Researcher: The target is a HemN C-terminal domain-containing protein from Chloroflexota: MRAIDDSSVKYAAVLRLLQIWKQLPESDLSRMLRQYYLITDDFREMEDQGLLTMTFVGDEYLINTTTLGRLWLEQYSSEGNSNVI

The starting nanobody, numbered sequentially along its chain, is: DVQLVESGGGLVQAGGSLRLSCAASGFTFSNYIMYWGRQAPGKGREWVSGIHGSGSYSAYASSVKGRFTISRDNAKNTLYLQMNNLKPEDTALYYCAKAAGDQSAGYGGDDVDYWGQGTQVTVSS

Predicted complex (target, then binder):
Amino acid sequence: MRAIDDSSVKYAAVLRLLQIWKQLPESDLSRMLRQYYLITDDFREMEDQGLLTMTFVGDEYLINTTTLGRLWLEQYSSEGNSNVI
Amino acid sequence: DVQLVESGGGLVQAGGSLRLSCAASGFTFSNYIMYWGRQAPGKGREWVSGIHGSGSYSAYASSVKGRFTISRDNAKNTLYLQMNNLKPEDTALYYCAKAAGDQSAGYGGDDVDYWGQGTQVTVSS
Repeated sequence: MRAIDDSSVKYAAVLRLLQIWKQLPESDLSRMLRQYYLITDDFREMEDQGLLTMTFVGDEYLINTTTLGRLWLEQYSSEGNSNVI
Repeated sequence: DVQLVESGGGLVQAGGSLRLSCAASGFTFSNYIMYWGRQAPGKGREWVSGIHGSGSYSAYASSVKGRFTISRDNAKNTLYLQMNNLKPEDTALYYCAKAAGDQSAGYGGDDVDYWGQGTQVTVSS
């Protein structure tokens, strides 16, 4: 099967921050992870896969952890030997 | 009412296989992520695997990856866990769980709203 590509690296970066913080505004995630140039569609792609949820509160999206996202990250981390961010 | 009923547990020797089933009712099964979890005697609960509502994506805990396979049959409203190369440390009560709908503000790991009673798996050495 194909090796992990750029999408998997972006997913892992997002999910690691959510593992720590549980919930973060989209703007904070984009700022903290600016090297990945994240846009709303990146988070929607992850939500469609069940790896996170998006909740519109006030005037922004809050990005929330899920159990499936945590399992994904555990699996991703066990298959890789190091994280380069 | 949501009901999740597990079956297929039992006693098996190390290296053996079992297939667990979870019959679901009371909700539109294909709309929800489903999970298998387990709890060994004297241990905390752990999540084993999860699968997207469509069945197109699944993920596994590192301890079972390569040995366990989660699947679903949305036409039969049934979730499965194929367990191969079983080890004594897999001995646990296995339960299926239904993802909640949208989980919002303040939520950090409470994304399951229903779970079954469980089915016992005992792996002898």

Modeller: Every structure and outcome here comes from computational prediction of the interface, and none from measurement.

Researcher: Is it worth changing the binder's serine 56 to leucine, serine 104 to histidine and alanine 105 to serine? None has a steady target contact.

Modeller: Probably, yes. A gain in binding is predicted, and this variant becomes the parent. The new residues make no steady contacts either, so the gain is unexplained.

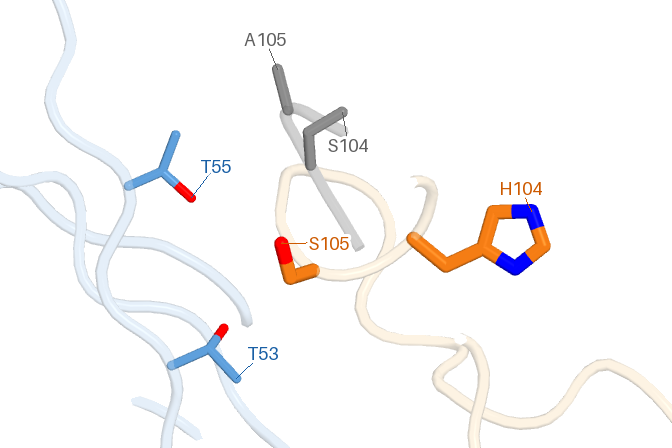
Alanine 105 to serine and serine 104 to histidine near target Thr53 and Thr55, with old side chains gray, new ones orange and target residues blue. Dashes in these pictures mark polar contacts in a single prediction; the text goes by what most predictions agree on, which may be fewer bonds.

Researcher: Could glycine 50 to leucine with tyrosine 57 to phenylalanine cost the binder some grip? Its Gly50 grazes target Leu68 and Leu71, and Tyr57 rests against target Gln49.

Modeller: Yes, the predicted grip loosens sharply, so the parent stays. No reliable binding pose emerges. Leucine may crowd the interface, or the tyrosine hydroxyl may matter.

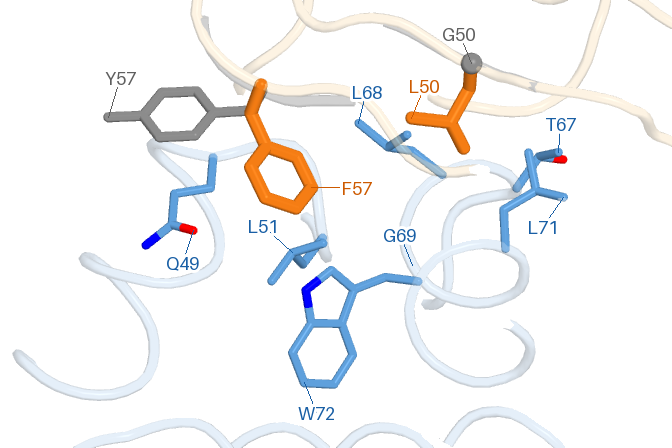
Glycine 50 to leucine and tyrosine 57 to phenylalanine, with target Gln49, Leu68, Leu71 and Trp72.

Researcher: Quick check on alanine 99 to serine with aspartate 102 to asparagine, neither in steady contact with the target: gain, loss, or wash?

Modeller: A predicted gain, and both carry forward. Ser99 makes no steady contact, while Asn102 brushes target Thr53 and Thr55. Removing a negative charge might suit this acidic target, but neither mutation is tested alone.

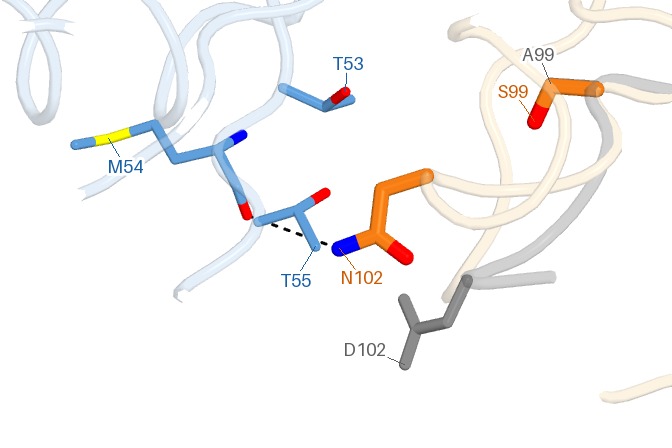
Aspartate 102 to asparagine and alanine 99 to serine, with target Thr53, Met54 and Thr55.

Researcher: Binder Ala100 has no lasting target contact. Is alanine 100 to leucine worthwhile?

Modeller: Probably. Binding is predicted to improve, making this the parent. Leu100 has no lasting contact either, but binder Gln103 now meets target Glu47, and Ser105 hydrogen-bonds to the target's Thr65 backbone. Binder His52 loses its packing against target Asp48, and Asp111 its salt bridge to target Arg70. Leucine may act indirectly, by repositioning the CDR3 loop.

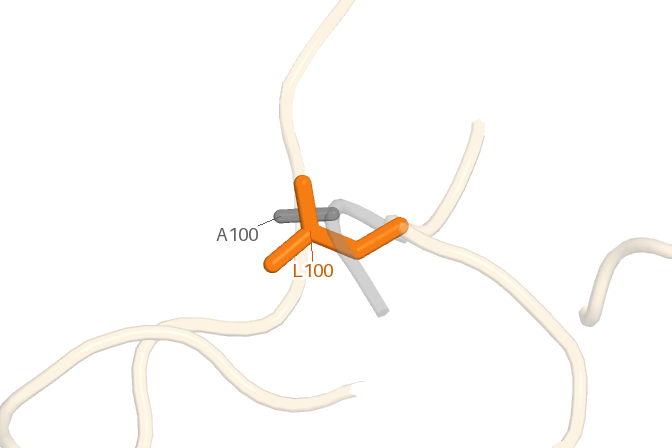
Alanine 100 to leucine, with no target residue close enough to draw.

Researcher: Could leucine 100 to proline, histidine 104 to serine and serine 105 to proline weaken the hold? His104 skims target Thr53, while Ser105 bonds to both Thr53 and the Thr65 backbone.

Modeller: Yes, the modelled hold weakens greatly. Positions 100 and 104 keep similar contacts, but Pro105 only brushes target Thr53, Thr55 and Asn64. Proline cannot donate hydrogen bonds, and two prolines may also distort the loop.

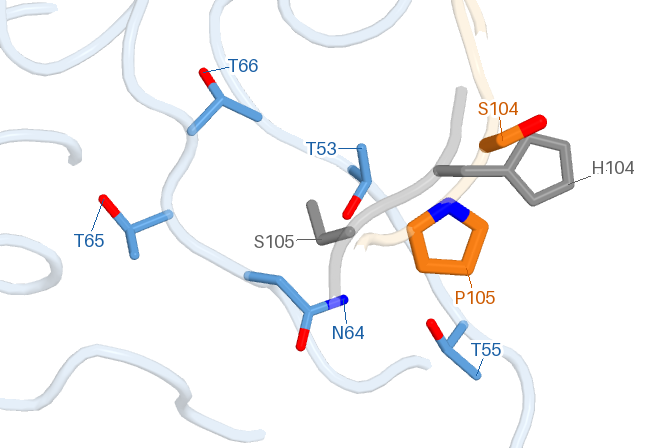
Serine 105 to proline and histidine 104 to serine, with target Thr53, Thr55, Asn64 and Thr65.

Researcher: Gain, loss, or wash for isoleucine 33 to leucine with glycine 109 to proline? Ile33, in CDR1, sits against target Gly50 and Leu68; Gly109 grazes target Thr65 and Arg70.

Modeller: A predicted loss. Leu33 lies against target Thr66 instead, and Pro109 skims target Lys22 and Arg70. Binder His52 regains packing with target Asp48, but Ser105 loses both hydrogen bonds. Either altered side-chain branching or a stiffer loop could be responsible.

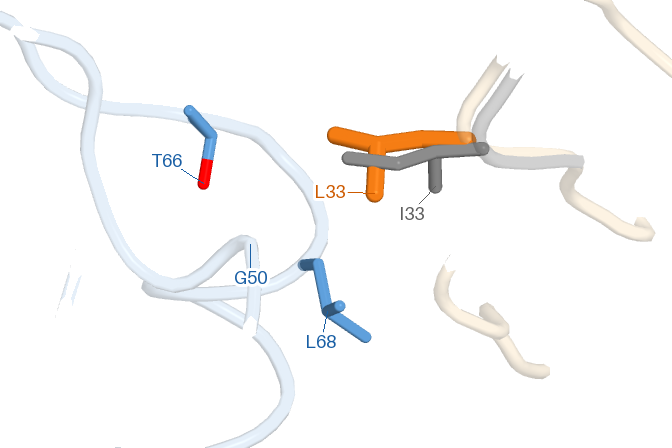
Isoleucine 33 to leucine, with target Gly50, Thr66 and Leu68.

Researcher: Binder Tyr35 nestles against target Thr67, Leu68 and Leu71 and hydrogen-bonds to the Leu68 backbone. Is tyrosine 35 to tryptophan worth making?

Modeller: Probably not; binding is predicted to fall steeply. The binder has no dependable placement. Tryptophan is bulkier and lacks the hydroxyl, so it likely cannot reproduce tyrosine's fit.

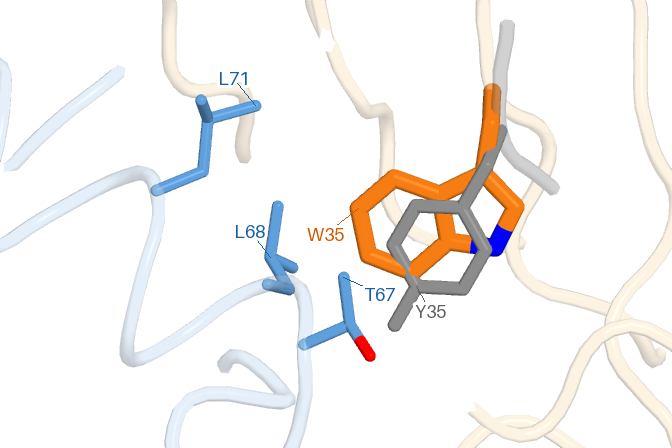
Tyrosine 35 to tryptophan, with target Thr67, Leu68 and Leu71.

Researcher: Might histidine 52 to arginine with tyrosine 57 to asparagine cost some grip? Both CDR2 residues lean on target Gln49, and His52 bonds to the target's Asp48 backbone.

Modeller: Yes, the computed grip is far looser. The replacements keep those contacts, yet binder Ser62 loses its hydrogen bonds to target Glu74, and Gln103 leaves target Glu47. The local contacts don't explain it; the binder may sit differently overall.

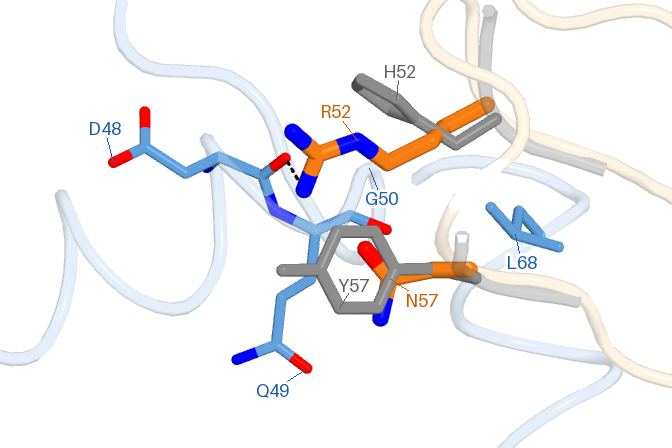
Histidine 52 to arginine and tyrosine 57 to asparagine, with target Asp48 and Gln49.

Researcher: Take the binder's glycine 50 to phenylalanine, beside target Leu68 and Leu71, and tyrosine 57 to aspartate, against target Gln49. Gain, loss, or wash?

Modeller: A large predicted loss, with no trustworthy pose. The ring may not fit glycine's space, and aspartate trades aromatic surface for a charge that is costly to bury.

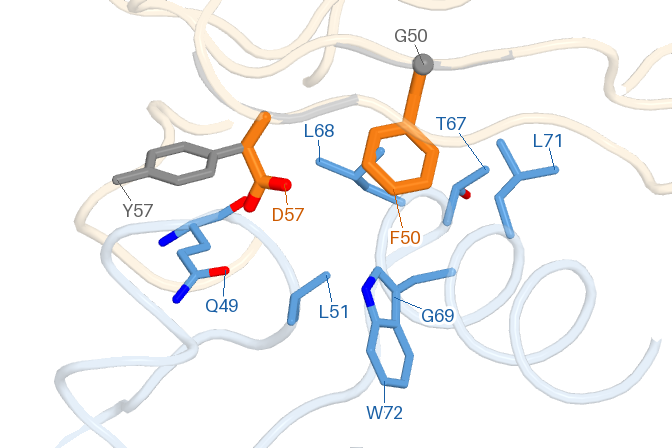
Glycine 50 to phenylalanine and tyrosine 57 to aspartate, with target Gln49, Leu68 and Leu71.

Researcher: Is glycine 109 to aspartate worth it? That binder glycine only lightly meets target Thr65 and Arg70.

Modeller: Probably not; weaker binding is expected. Yet Asp109 forms salt bridges with target Lys22 and Arg70 and a backbone hydrogen bond to Arg70, while binder His52 regains packing with target Asp48. These contacts don't explain the loss. Stripping water from the charges, or losing glycine's backbone freedom, may outweigh them.

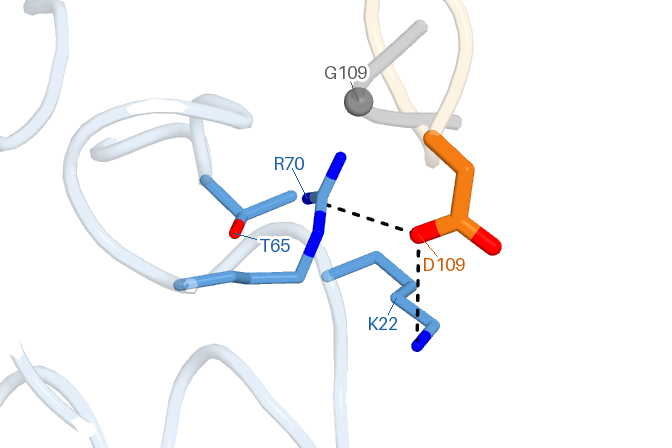
Glycine 109 to aspartate, with target Lys22, Thr65 and Arg70.

Researcher: Could tyrosine 35 to lysine loosen the binder? This is the ring against target Thr67, Leu68 and Leu71.

Modeller: Yes, severely in the prediction, and no convincing pose remains. Lysine puts a charge beside two leucines. With tryptophan also disfavored, this site seems to need tyrosine's particular shape and hydrogen bond.

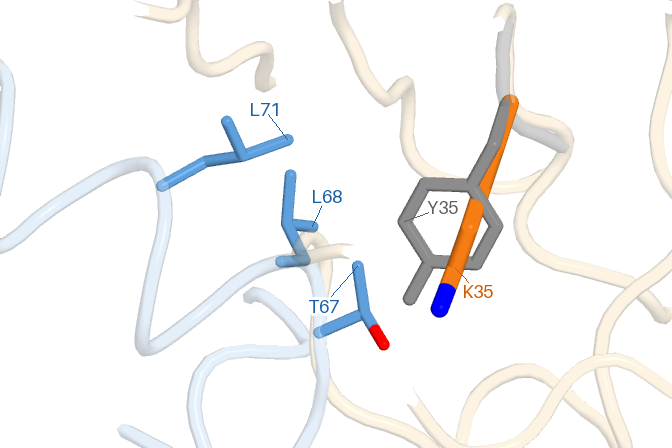
Tyrosine 35 to lysine, with target Thr67, Leu68 and Leu71.

Researcher: Gain, loss, or wash for isoleucine 51 to glutamate, serine 58 to arginine and serine 105 to asparagine? The first two graze target Leu68; Ser105 bonds to target Thr53 and Thr65.

Modeller: A computed loss. Glu51 and Arg58 still graze Leu68, but Asn105 merely brushes target Thr55. Losing serine's bonds is a plausible cause, though the new charges could contribute.

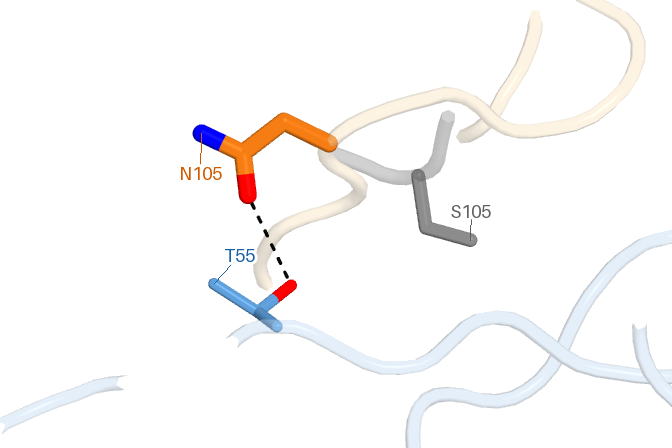
Serine 105 to asparagine, with target Thr55.

Researcher: Would asparagine 31 to serine, serine 58 to threonine and histidine 104 to tyrosine pay off? Asn31 has no steady contact, Ser58 skims target Leu68, and His104 skims target Thr53.

Modeller: Probably not; predicted binding falls. Contacts at 31 and 58 are unchanged, while Tyr104 settles against target Gln23 and Asn64. Binder Ser62 and Ser105 each lose a hydrogen bond, and Gln103 leaves target Glu47. The tyrosine may pull the loop out of position.

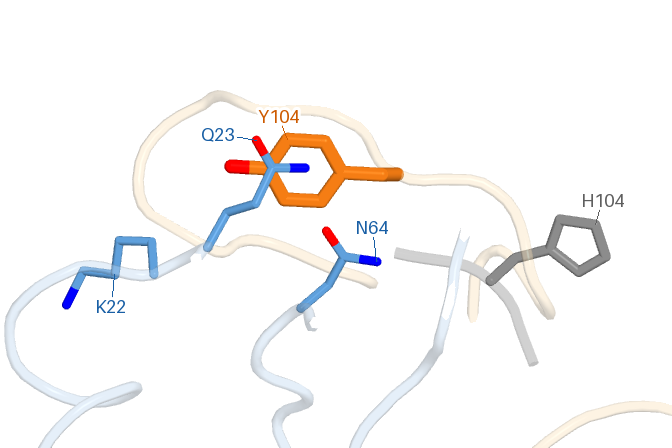
Histidine 104 to tyrosine, with target Lys22, Gln23 and Asn64.

Researcher: Could histidine 52 to glutamate, alanine 59 to threonine and glutamine 103 to serine cost grip? On the target, His52 meets Asp48 and Gln49, Ala59 meets Leu71 and Trp72, and Gln103 meets Glu47.

Modeller: Yes, the modelled grip slackens greatly. Thr59 keeps its packing, but Glu52 loses the Asp48 backbone bond, and Ser103 trades Glu47 for faint contacts. Binder Ser62 loses its bonds to target Glu74, and Ser105 its bond to target Thr53. Glutamate may be repelled near Asp48, though its effect isn't isolated.

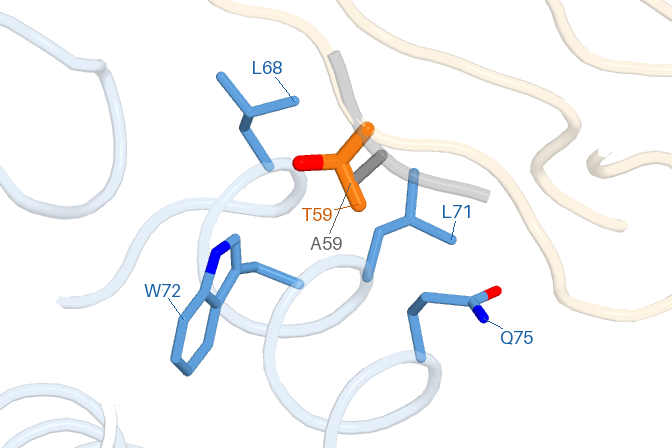
Alanine 59 to threonine, with target Leu68, Leu71, Trp72 and Gln75.

Researcher: Consider the binder's glycine 50 to valine with tyrosine 57 to leucine. The glycine grazes target Leu68 and Leu71, and the tyrosine meets Gln49. Gain, loss, or wash?

Modeller: A heavy predicted loss, without a credible pose. Even valine may be too large at 50, although the missing ring at 57 could also account for it.

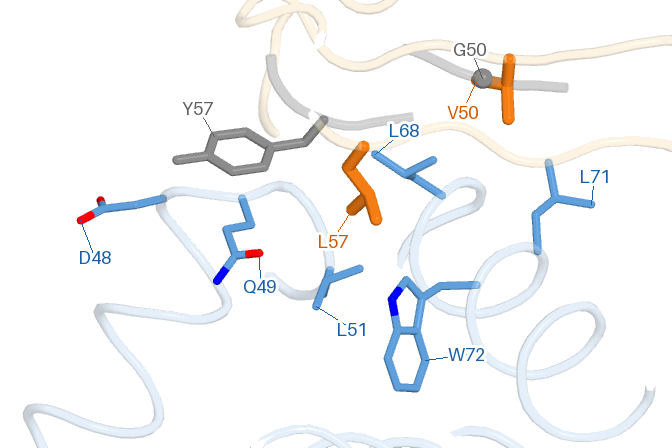
Tyrosine 57 to leucine and glycine 50 to valine, with target Gln49, Leu68 and Leu71.

Researcher: Are asparagine 102 to glutamate, glutamine 103 to tryptophan and serine 105 to proline worthwhile? Asn102 brushes target Glu47 and Gly50, Gln103 rests on Glu47, and Ser105 bonds to target Thr53 and Thr65.

Modeller: Probably not; binding is expected to drop. Glu102 grazes target Thr55, Trp103 and Pro105 make no steady contact, and binder Ser62 loses its backbone bond to target Glu74. The loss probably reflects this stretch of CDR3 disengaging.

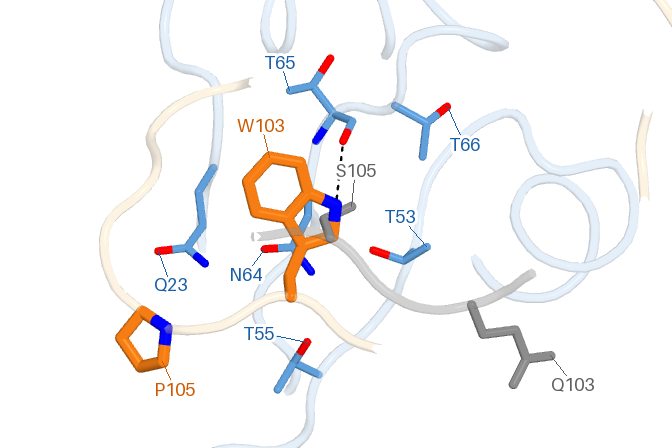
Serine 105 to proline and glutamine 103 to tryptophan, with target Thr53, Thr55 and Thr65.

Researcher: Might glycine 50 to tryptophan, histidine 52 to tyrosine and serine 105 to tyrosine weaken the binder's hold? The glycine skims target Leu68 and Leu71, His52 bonds to target Asp48, and Ser105 to target Thr53 and Thr65.

Modeller: Yes, the predicted hold is much weaker, and the pose is uncertain. Three enlarged side chains probably overcrowd the interface.

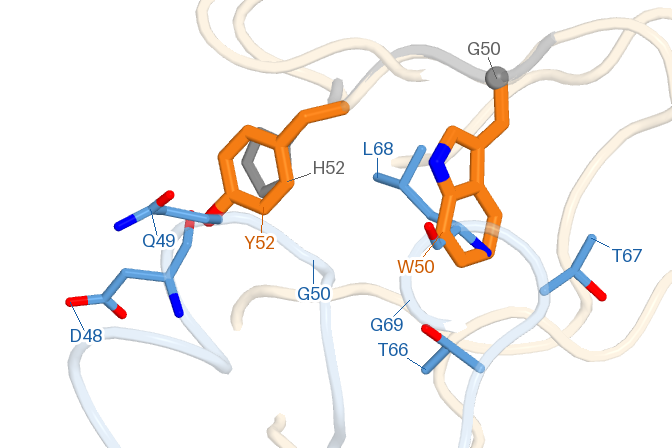
Histidine 52 to tyrosine and glycine 50 to tryptophan, with target Asp48, Gln49 and Leu68.

Researcher: Gain, loss, or wash for serine 99 to glycine, asparagine 102 to aspartate and glutamine 103 to glycine? Ser99 has no steady contact, Asn102 grazes target Glu47 and Gly50, and Gln103 lies against Glu47.

Modeller: A predicted loss. None of the new residues holds a target contact. Binder Asp111 regains its salt bridge to target Arg70, but Ser105 loses both hydrogen bonds. Two glycines may leave the loop too flexible.

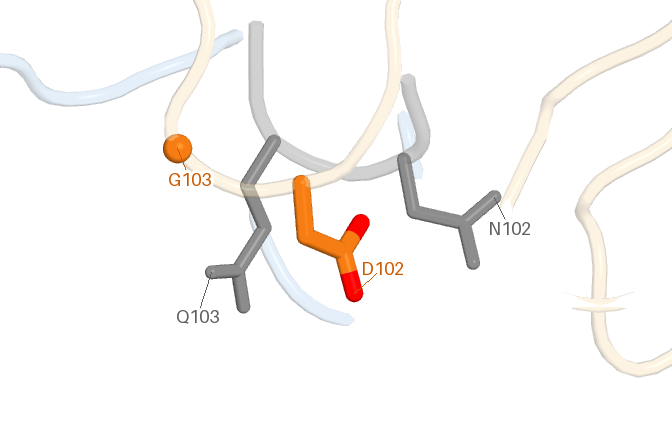
Glutamine 103 to glycine and asparagine 102 to aspartate, with no target residue close enough to draw.

Researcher: Which design comes out best overall?

Modeller: The parent carrying Leu56, Ser99, Leu100, Asn102, His104 and Ser105. It is predicted to bind far better than the start, with a confidently modelled interface: DVQLVESGGGLVQAGGSLRLSCAASGFTFSNYIMYWGRQAPGKGREWVSGIHGSGLYSAYASSVKGRFTISRDNAKNTLYLQMNNLKPEDTALYYCAKSLGNQHSGYGGDDVDYWGQGTQVTVSS

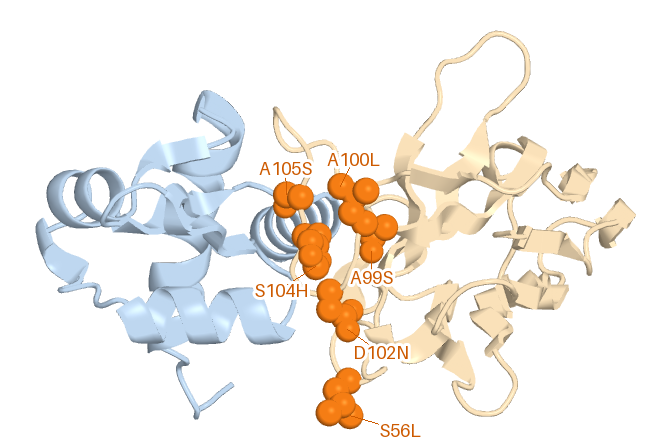
The whole final complex, with the target pale blue, the binder pale orange and side chains that differ from the start as orange spheres.

Researcher: What does this target want from a binder?

Modeller: The predictions favor close hydrophobic packing on the target helix bearing Thr67, Leu68, Leu71 and Trp72, supplied by binder Ile33, Tyr35, Trp47 and Ala59. Tyrosine at 35 has the clearest support. Glycine at binder position 50, histidine at 52 and tyrosine at 57 also look preferred, though they change only in combinations.

Around that core, the predictions favor hydrogen bonds from the binder's His52 to target Asp48, Tyr60 backbone to Gln75, Ser62 to Glu74, and Asp111 to Thr67. In CDR3 they favor leucine at 100, glutamine at 103 against target Glu47, and a small hydroxyl side chain at 105 for target Thr53 and Thr65.

They disfavor variants that add bulk at binder position 50, put proline in CDR3 or replace Gly109, even when the replacement brings new salt bridges.